# Mutating a nanobody against a YdhG-like domain-containing protein

The target was a YdhG-like domain-containing protein from Symbiodiniaceae.

Target sequence: MPAMTEITKGLTVQKLLSDVQPDSKRADMSKIVAMFKKHSKEIHVYGGSIIGAGKMLYQSKSQKPYNWLQCGVAARASNITMYFGCIFKLTDKEVKKIGPKCTHGVGCLHFKSLEEVNLTALEALMKRAFAVKEFIAPGAKAPATHKRPASNVMKTQLKTKK

Starting nanobody, numbered sequentially along the chain: QVQLVQSGGGLVQAGGSLRLSCAASVRISSIADFGWYRQAPGKQRELVADINSNGSAGYADSGKGRFTISRDNAKNTVYLQMNRLKPEDTAVYYCHAILPRGNFRAAWGQGTQVTVSS

The predicted pose of the binder on its target:
């Protein structure tokens, strides 16, 4: 299987988790990693800071296609941030379903603790992300050996095929 | 492919101040999450401060109240203002960026030495 070039050698998920402070954030991070394990066998540390799960083929407009994470999580000083590789843009409505105190950026979700989060809604979002095996950015050329995805979840298809 | 170029740093007496800068090679500051890490000899790299794309900032206890992270999206640059420096702040400081989807890569600056003498 092709390896992602951003996987951090010598840094395991367990080591990264053990360094998270305070204990409550570490517990939240561990719970999110447990949710990742329900959906993927592929879990690695990316870029020295992101625990990433799953594998999708990402085709950008300007770069060769590469394998990338489907969901990621990082412990930040001010919050916990989740990254969704297949989700082009979170909407205010989707974020409010997860929690009224949650905020978002481009392809990411921020919250201070899982106590602020509807876990059922969060897991539903994660399942949608884990269902996407390929993402072709608008205007990118599909590789010659690359099959067209059955759905482009990055559009409105994130309304959930089960 | 994204390069983070750091400036600032150097030698300063205890109680002094330094401002670290981190400029990205491409326009990413409005969409990227940034952080500052440091690594002292024989220690692991530790998070110092971060600022997400929506402007929310956070600080590790070691610099809380003394350090301020800020971003200037027009200049594509992130700053760490460090005041009331202590010898314990001596380390190599690294700028870090997490890019949005499709480029969820960590980009690291080259590092800058901060040395605080007593």
């Amino acid at each position: 299987m092709p390896a992602m070039t951003e996987i951090t050698k010598g840094l395991t998920v367990q080591k990264l988790l053990s360094d998270v402070q305070p204990d409550s954030k570490r517990a939240d991070m561990s719970k999110i990693v447990a949710m990742f394990k329900k959906h993927s066998k592929e879990i690695h540390v990316y870029g020295g800071s992101i625990i990433g799960a799953g594998k999708m083929l990402y085709q950008s407009k300007s770069q060769k296609p590469y394998n990338w994470l489907q969901c990621g999580v990082a412990a930040r000083a001010s919050n916990i941030t989740m990254y969704f590789g297949c989700i082009f843009k979170l909407t205010d409505k989707e974020v409010k379903k997860i929690g009224p105190k949650c905020t978002h950026g481009v392809g990411c979700l921020h919250f201070k603790s899982l106590e602020e989060v509807n876990l059922t809604a969060l897991e539903a979002l994660m399942k949608r992300a884990f269902a996407v095996k390929e993402f072709i950015a608008p205007g990118a050329k599909a590789p010659a050996t690359h099959k067209r995805p059955a759905s482009n979840v990055m559009k409105t298809q994130l309304k959930t095929k089960k | 492919q994204v390069q983070l170029v750091q400036s600032g740093g150097g030698l300063v007496q205890a109680g002094g101040s330094l401002r670290l800068s981190c400029a990205a090679s491409v326009r990413i500051s409005s969409i990227a999450d940034f952080g500052w890490y440091r690594q002292a000899p024989g220690k692991q790299r530790e998070l110092v401060a971060d600022i997400n794309s929506n402007g929310s900032a956070g600080y590790a206890d070691s610099g809380k109240g003394r350090f301020t992270i800020s971003r200037d999206n027009a200049k594509n640059t992130v700053y760490l203002q460090m005041n009331r420096l202590k010898p314990e702040d001596t380390a190599v400081y690294y700028c870090h960026a997490i890019l949005p989807r499709g480029n969820f890569r960590a980009a690291w600056g080259q590092g800058t030495q901060v040395t605080v003498s007593s």

All structures and binding changes described here were predicted by computation rather than measured.

## Step 1: Ile98 to Leu

Ile98, in the binder's CDR3, rested against the target's Ile50 and Tyr83. The bottom line on Leu was poorer predicted binding. Leu98 kept only the Ile50 contact, and binder Trp108 lost its hydrogen bond to the backbone of target Gly47. Since Ile and Leu are equal in size, the branching probably mattered.

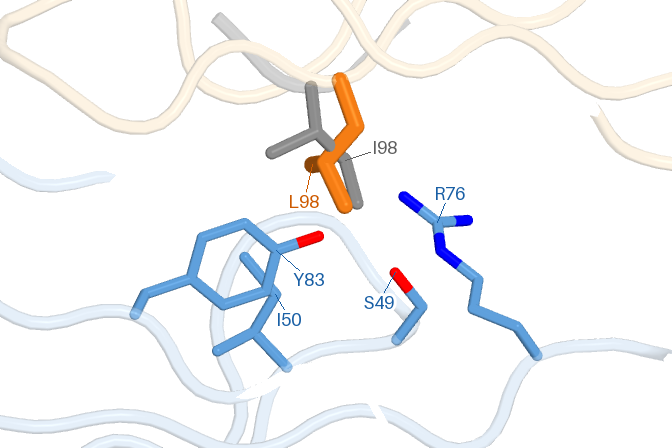
Ile98 to Leu near target Ile50 and Tyr83, with the old side chain gray, the new one orange and target residues blue. Throughout, dashed lines are the polar contacts of just the one model drawn; the text counts only contacts that most of the models share.

## Step 2: Arg101 to Leu

Arg101 in CDR3 touched target Val106. For binding to the target, Leu was predicted to be neutral. It only grazed target Cys86, suggesting that the Arg contact had contributed little.

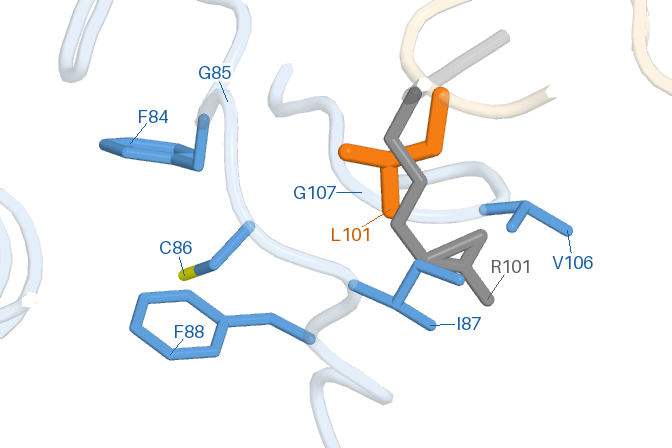
Arg101 to Leu near target Cys86 and Val106.

## Step 3: Pro100 to Met, Arg101 to Leu, Ala106 to Val

In CDR3, Pro100 and Arg101 contacted target Val106, and Ala106 lay against target Gly47. Introducing these mutations increased the predicted affinity, and the variant became the parent, the base for further mutations.

Met100 added target Gly85, while Leu101 made no steady contact. The binder's new Val106 gained target Ile50 and Thr5, bonding to the latter through its backbone. Framework Arg45 also bonded to the backbone of target Gly48. Larger nonpolar side chains at 100 and 106 may have filled spare room, though neither was tested alone.

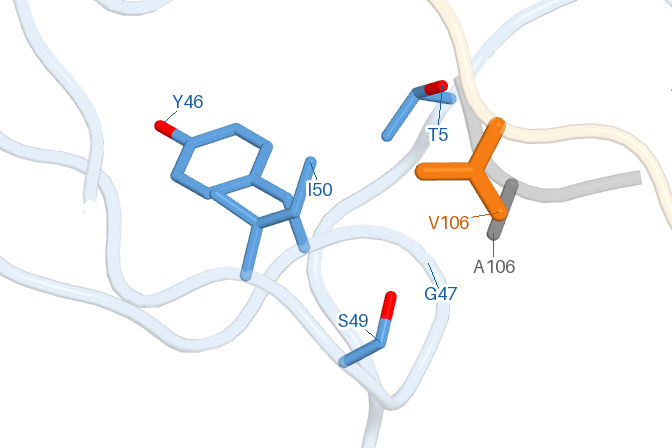
Ala106 to Val near target Thr5, Gly47 and Ile50.

## Step 4: Asn52 to Leu

Asn52 in CDR2 brushed target Arg76, Asn79 and His110. Leu made no appreciable difference to modelled complex formation. It settled against His110, but binder Asp50 and Ile51 lost hydrogen bonds to target Ser78 and Arg76, respectively, perhaps cancelling the gain.

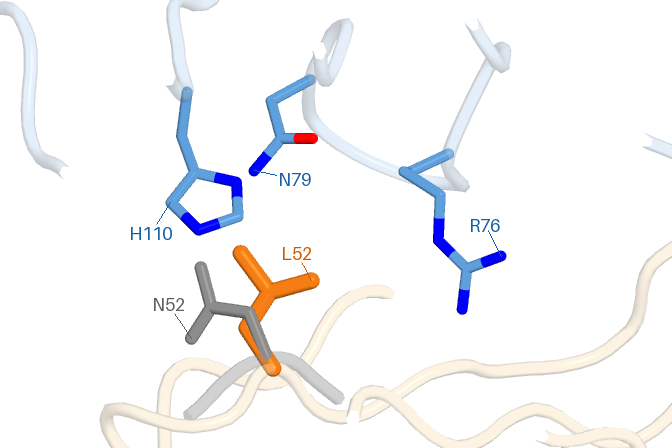
Asn52 to Leu near target Arg76, Asn79 and His110.

## Step 5: Asn52 to Leu, Ile98 to Val, Arg105 to Gln

Asn52 made only light contacts, Ile98 touched target Ile50 and Tyr83, and CDR3's Arg105 hydrogen-bonded to target Tyr66. The computed verdict on this combination was inconsequential. Leu52 met target Asn79 and His110, Val98 kept both partners, and Gln105 lay against target Trp68. Binder Asp50 again lost its bonds to target Ser78, possibly offsetting the new packing.

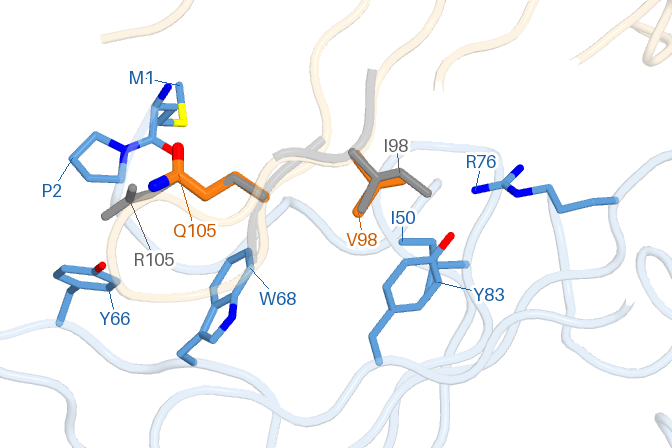
Arg105 to Gln and Ile98 to Val near target Ile50, Tyr66, Trp68 and Tyr83.

## Step 6: Asp33 to Met, Asn52 to Thr, Ala107 to Ile

Asp33 in CDR1 formed a salt bridge with target Arg76 and a hydrogen bond to target Tyr83. Asn52 skimmed the surface, and CDR3's Ala107 had no steady partner. The result was far poorer predicted binding.

Met33 still touched Arg76 but made neither polar interaction, Thr52 met target His110, and Ile107 found no partner. Removing the negative charge beside Arg76 was a plausible cause, although binder Asp50 also lost its bonds to target Ser78.

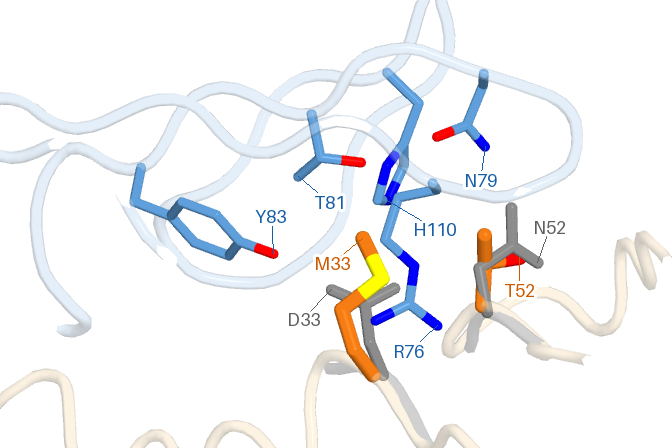
Asp33 to Met and Asn52 to Thr near target Arg76, Tyr83 and His110.

## Step 7: Asn52 to Asp, Met100 to Leu, Phe104 to Leu

Asn52 was loosely engaged, Met100 touched target Gly85 and Val106, and CDR3's Phe104 sat among target Ile50, Trp68, Leu69 and Tyr83. For predicted binding, the set was detrimental.

Asp52 bonded to target Asn79, Leu100 shifted to target Tyr83, Gly107 and Cys108, and Leu104 kept the same neighbours. Leu may have filled that hydrophobic patch less well than an aromatic ring, but no mutation was isolated.

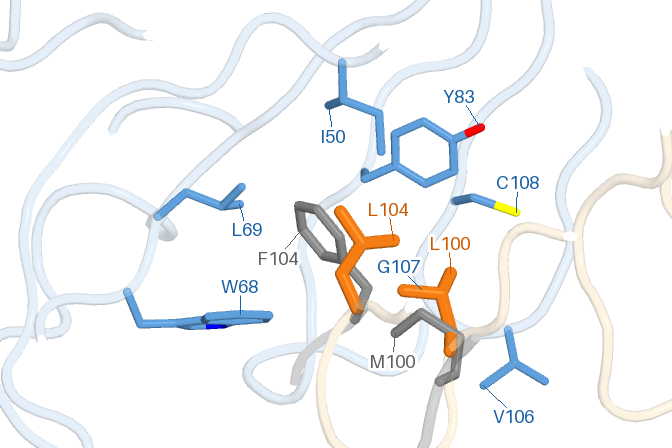
Phe104 to Leu and Met100 to Leu near target Trp68, Tyr83 and Cys108.

## Step 8: Ile98 to Tyr

The parent's Ile98 still lay against target Ile50 and Tyr83. Introducing Tyr decreased the predicted affinity. It additionally touched target Arg76 and bonded to target Ser49, but the nanobody shifted, and its Arg45, Ile51 and Met100 lost contacts. The ring was probably too bulky for this site.

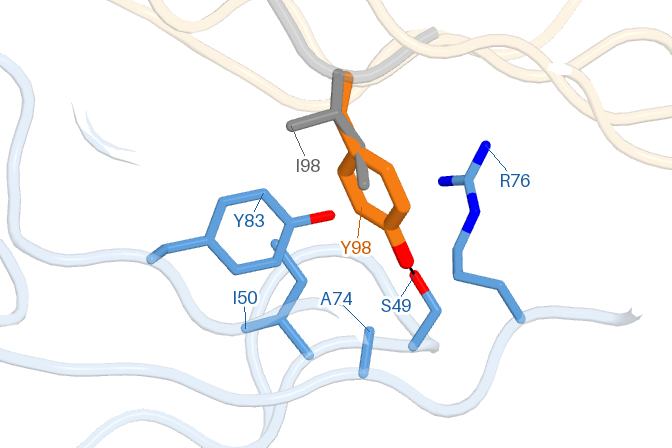
Ile98 to Tyr near target Ser49, Ile50, Arg76 and Tyr83.

## Step 9: Ile98 to Val

This mutation shortened the side chain facing target Ile50 and Tyr83 by one carbon. Modelled complex formation was essentially unchanged. Val98 held both contacts, although binder Phe104 lost target Trp68. Unlike Leu and Tyr, Val branches next to the backbone as Ile does, which may explain the tolerance.

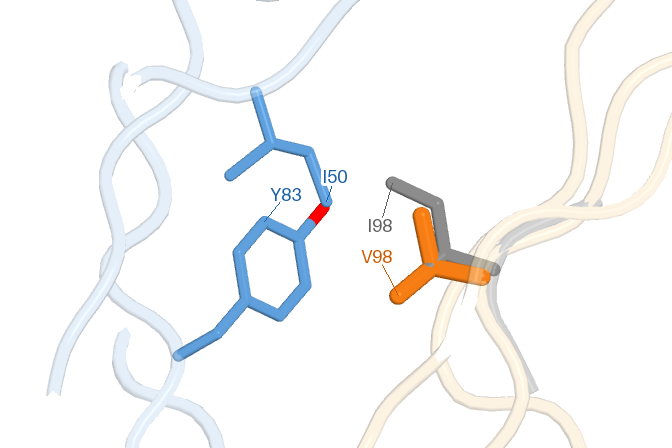
Ile98 to Val near target Ile50 and Tyr83.

## Step 10: Ala57 to Thr, Ile98 to Val, Arg105 to Gln

Ala57 in CDR2 grazed target Ser78, Ile98 touched target Ile50 and Tyr83, and Arg105 bonded to target Tyr66. The prediction judged this variant beneficial, and it became the parent.

Thr57 and Val98 kept the old contacts, while Gln105 only brushed target Met4 and Thr5. Elsewhere, binder Asn52 settled against target His110 and binder Asn54 bonded to target Thr103. CDR2 may have seated better, but the mutated residues' own contacts did not explain the gain.

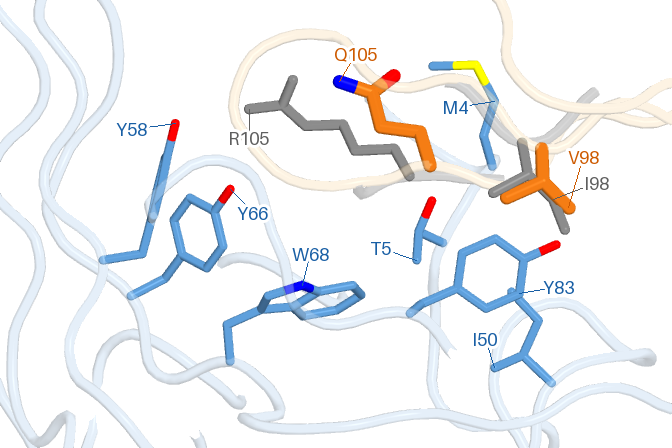
Arg105 to Gln and Ile98 to Val near target Thr5, Ile50, Tyr66 and Tyr83.

## Step 11: Asp50 to Glu, Gly58 to Asn, Val106 to Pro

Asp50 in CDR2 formed a salt bridge with target Arg76 and hydrogen bonds to target Ala77 and Ser78, a loop that binder Gly58 lightly touched. Binder Val106 bonded through its backbone to target Thr5. The upshot was much poorer predicted binding.

No reliable binding arrangement emerged. Glu may have been too long for the loop, and Pro cannot donate a backbone hydrogen bond.

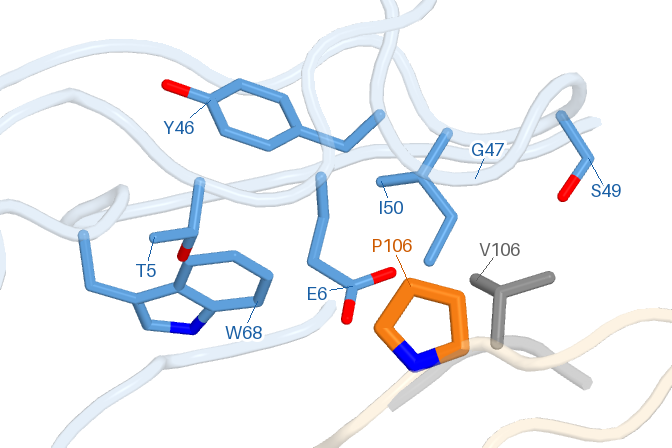
Val106 to Pro near target Thr5, Gly47 and Ile50.

## Step 12: Asp50 to Val, Val98 to Ile, Gly102 to Ile

Asp50 gripped the target's Arg76 loop, Val98 touched target Ile50 and Tyr83, and CDR3's Gly102 grazed target Cys86. For binding, these mutations were predicted to be highly detrimental, and the nanobody could not be placed with confidence. Ile98 had served in earlier parents, so suspicion fell on the lost polar bonds at 50 or the added bulk at 102.

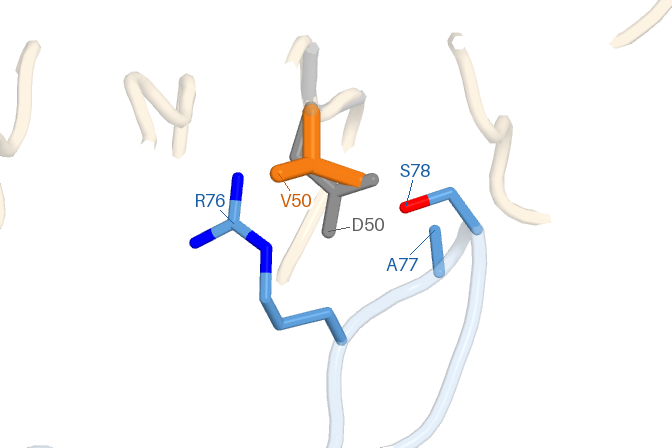
Asp50 to Val, overlaid on the parent's pose, near target Arg76, Ala77 and Ser78.

## Step 13: Asn54 to Ser

Asn54 in CDR2 hydrogen-bonded to target Thr103. Introducing Ser increased the predicted affinity, giving a new parent.

Ser54 kept the bond and also nestled against Thr103. In CDR1, Ala32 gained target Tyr83 and Cys108, and Asp33 bonded to target Thr81, while binder Phe34 and Ile51 lost backbone bonds to target Arg76. The shorter side chain probably let CDR1 and CDR2 settle into a better fit.

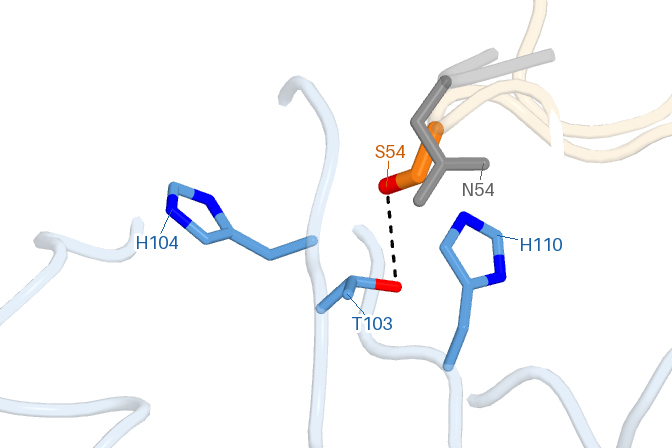
Asn54 to Ser near target Thr103, His104 and His110.

## Step 14: Gly58 to Thr, Gly102 to Lys, Phe104 to Tyr

Gly58 skimmed target Ala77 and Ser78, Gly102 now shared a backbone hydrogen bond with target Cys86, and Phe104 touched target Ile50, Leu69 and Tyr83. The consequence for modelled complex formation was a large loss, with no trustworthy pose to inspect. Replacing either Gly could have caused crowding, or the Tyr hydroxyl may have suited the hydrophobic patch poorly.

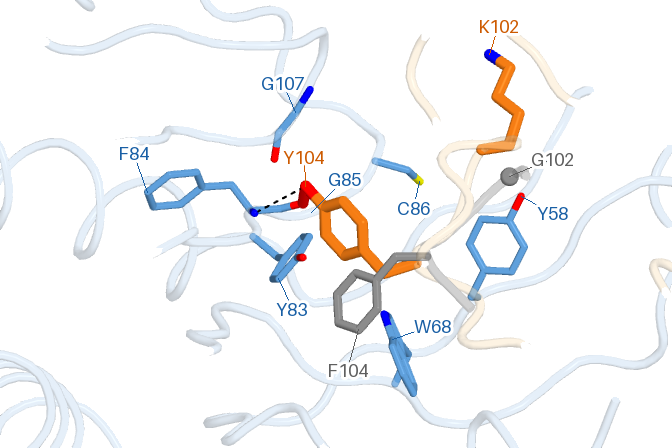
Phe104 to Tyr and Gly102 to Lys near target Trp68, Tyr83 and Cys86.

## Step 15: Asn52 to Leu

In this parent, Asn52 rested against target His110. The computed verdict on Leu was strongly detrimental. Leu52 kept His110 and added target Arg76, but the CDR1 contacts gained in step 13 disappeared. The same mutation had been neutral in step 4, so the newer fit apparently left less room for it.

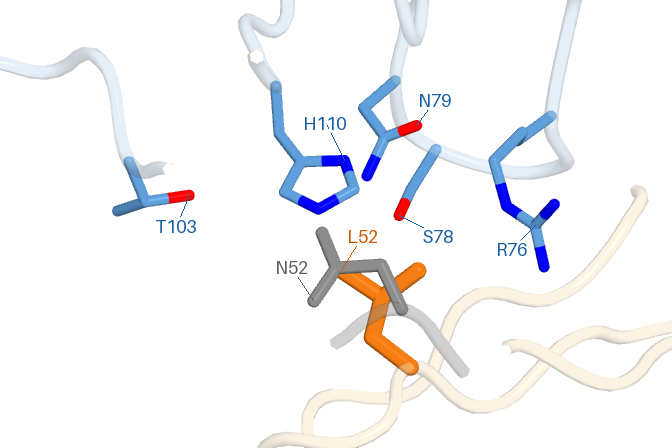
Asn52 to Leu near target Arg76, Thr103 and His110.

## Step 16: Asn52 to Leu, Gly58 to Phe, Tyr59 to Asp

In CDR2, Asn52 touched target His110, while Gly58 and Tyr59 brushed the target loop around Ala77. On balance, predicted binding was far poorer. Leu52 kept His110, Phe58 met target Ser78 and Asp59 stayed peripheral. The same CDR1 contacts vanished, so Leu52 alone could have accounted for the loss.

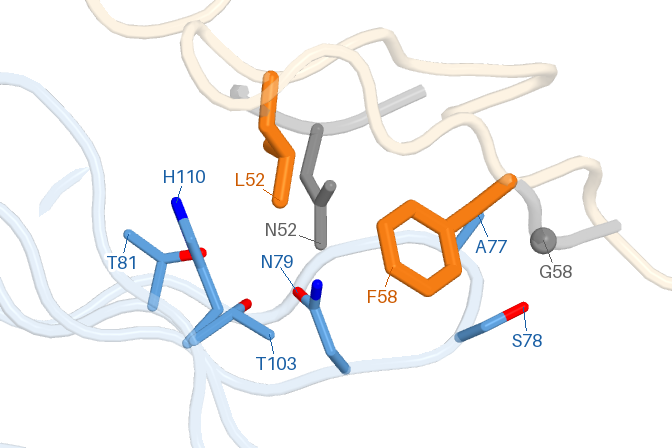
Asn52 to Leu and Gly58 to Phe near target Ala77, Ser78 and His110.

## Step 17: Asp50 to Glu, Gly102 to Ile, Asn103 to Phe

Asp50 bonded to target Ala77 and Ser78, and Gly102 to target Cys86. CDR3's Asn103 lay against target Tyr58 and Trp68 and bonded to target Tyr66. For predicted binding, the combination was severely detrimental. No dependable complex was modelled, perhaps because each mutation disturbed a hydrogen-bonding residue.

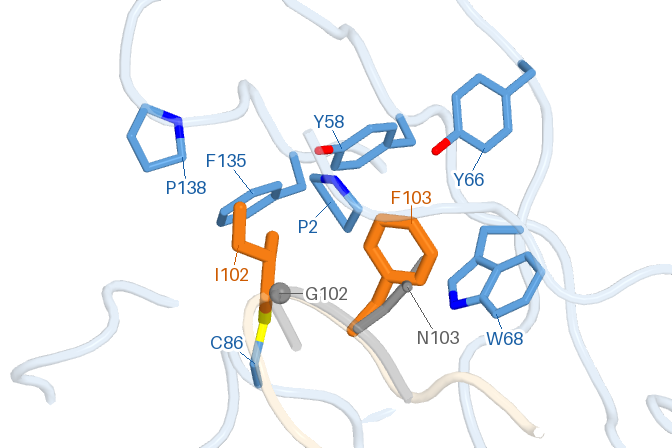
Asn103 to Phe and Gly102 to Ile near target Tyr58, Tyr66, Trp68 and Cys86.

## Step 18: Asp50 to Leu, His96 to Asp, Val98 to Tyr

Asp50 held the target's Arg76 loop, CDR3's His96 bonded to target Ser49, and Val98 touched target Ile50 and Tyr83. Introducing these mutations greatly decreased the predicted affinity and left the pose uncertain. A Leu side chain cannot make Asp's hydrogen bonds, and Tyr98 had already been unfavorable alone, so both probably contributed.

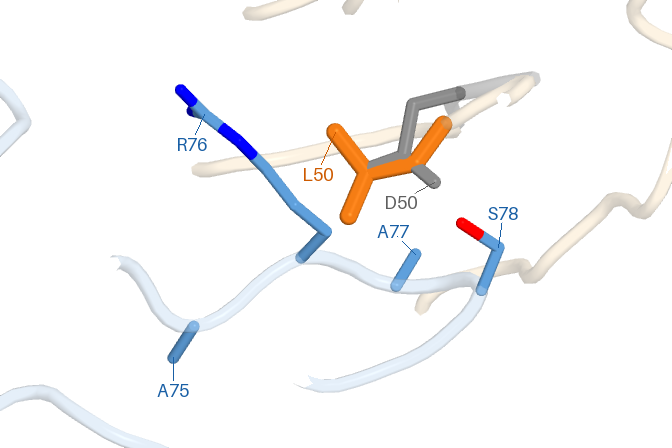
Asp50 to Leu, overlaid on the parent's pose, near target Arg76, Ala77 and Ser78.

## The resulting design

The best design was the parent from step 13: QVQLVQSGGGLVQAGGSLRLSCAASVRISSIADFGWYRQAPGKQRELVADINSSGSTGYADSGKGRFTISRDNAKNTVYLQMNRLKPEDTAVYYCHAVLMLGNFQVAWGQGTQVTVSS

It carried Asn54 to Ser, Ala57 to Thr, Ile98 to Val, Pro100 to Met, Arg101 to Leu, Arg105 to Gln and Ala106 to Val. Its predicted binding was far better than the starting nanobody's, and its interface was modelled with confidence.

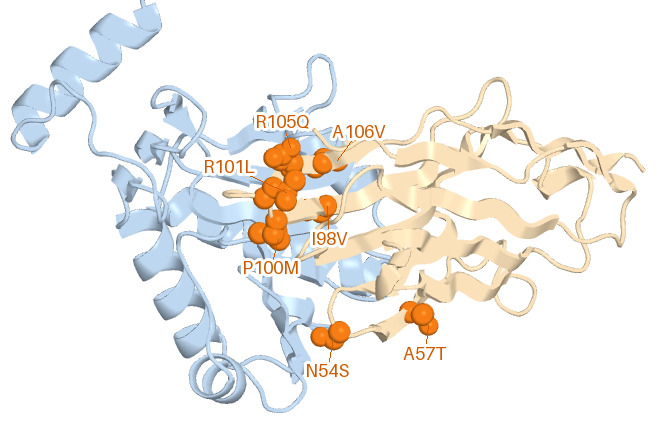
The final complex, with the target pale blue, the binder pale orange and the mutated side chains as orange spheres.

## What this target wants from a binder

Around the target's Arg76 loop, the predictions favored short acidic side chains: binder Asp33 for the salt bridge and Asp50 for hydrogen bonds. Nearby, they favored compact polar residues, with Asn52 against target His110 and Ser54 against target Thr103.

At the patch around target Ile50 and Tyr83, they favored a nonpolar CDR3 face, with Val or Ile at 98, Phe at 104 and Val at 106. Beside it, binder Met100 covered target Gly85 and Gly107, while Gly102 and Asn103 supplied hydrogen bonds.

The clearest things to avoid were Leu or Tyr at 98 and, once Ser54 was present, Leu at 52. Every variant replacing Asp33, Asp50, Gly58 or Gly102 was also predicted to bind far worse. Those mutations always came with others, so the predictions favored keeping these residues without showing that each was essential.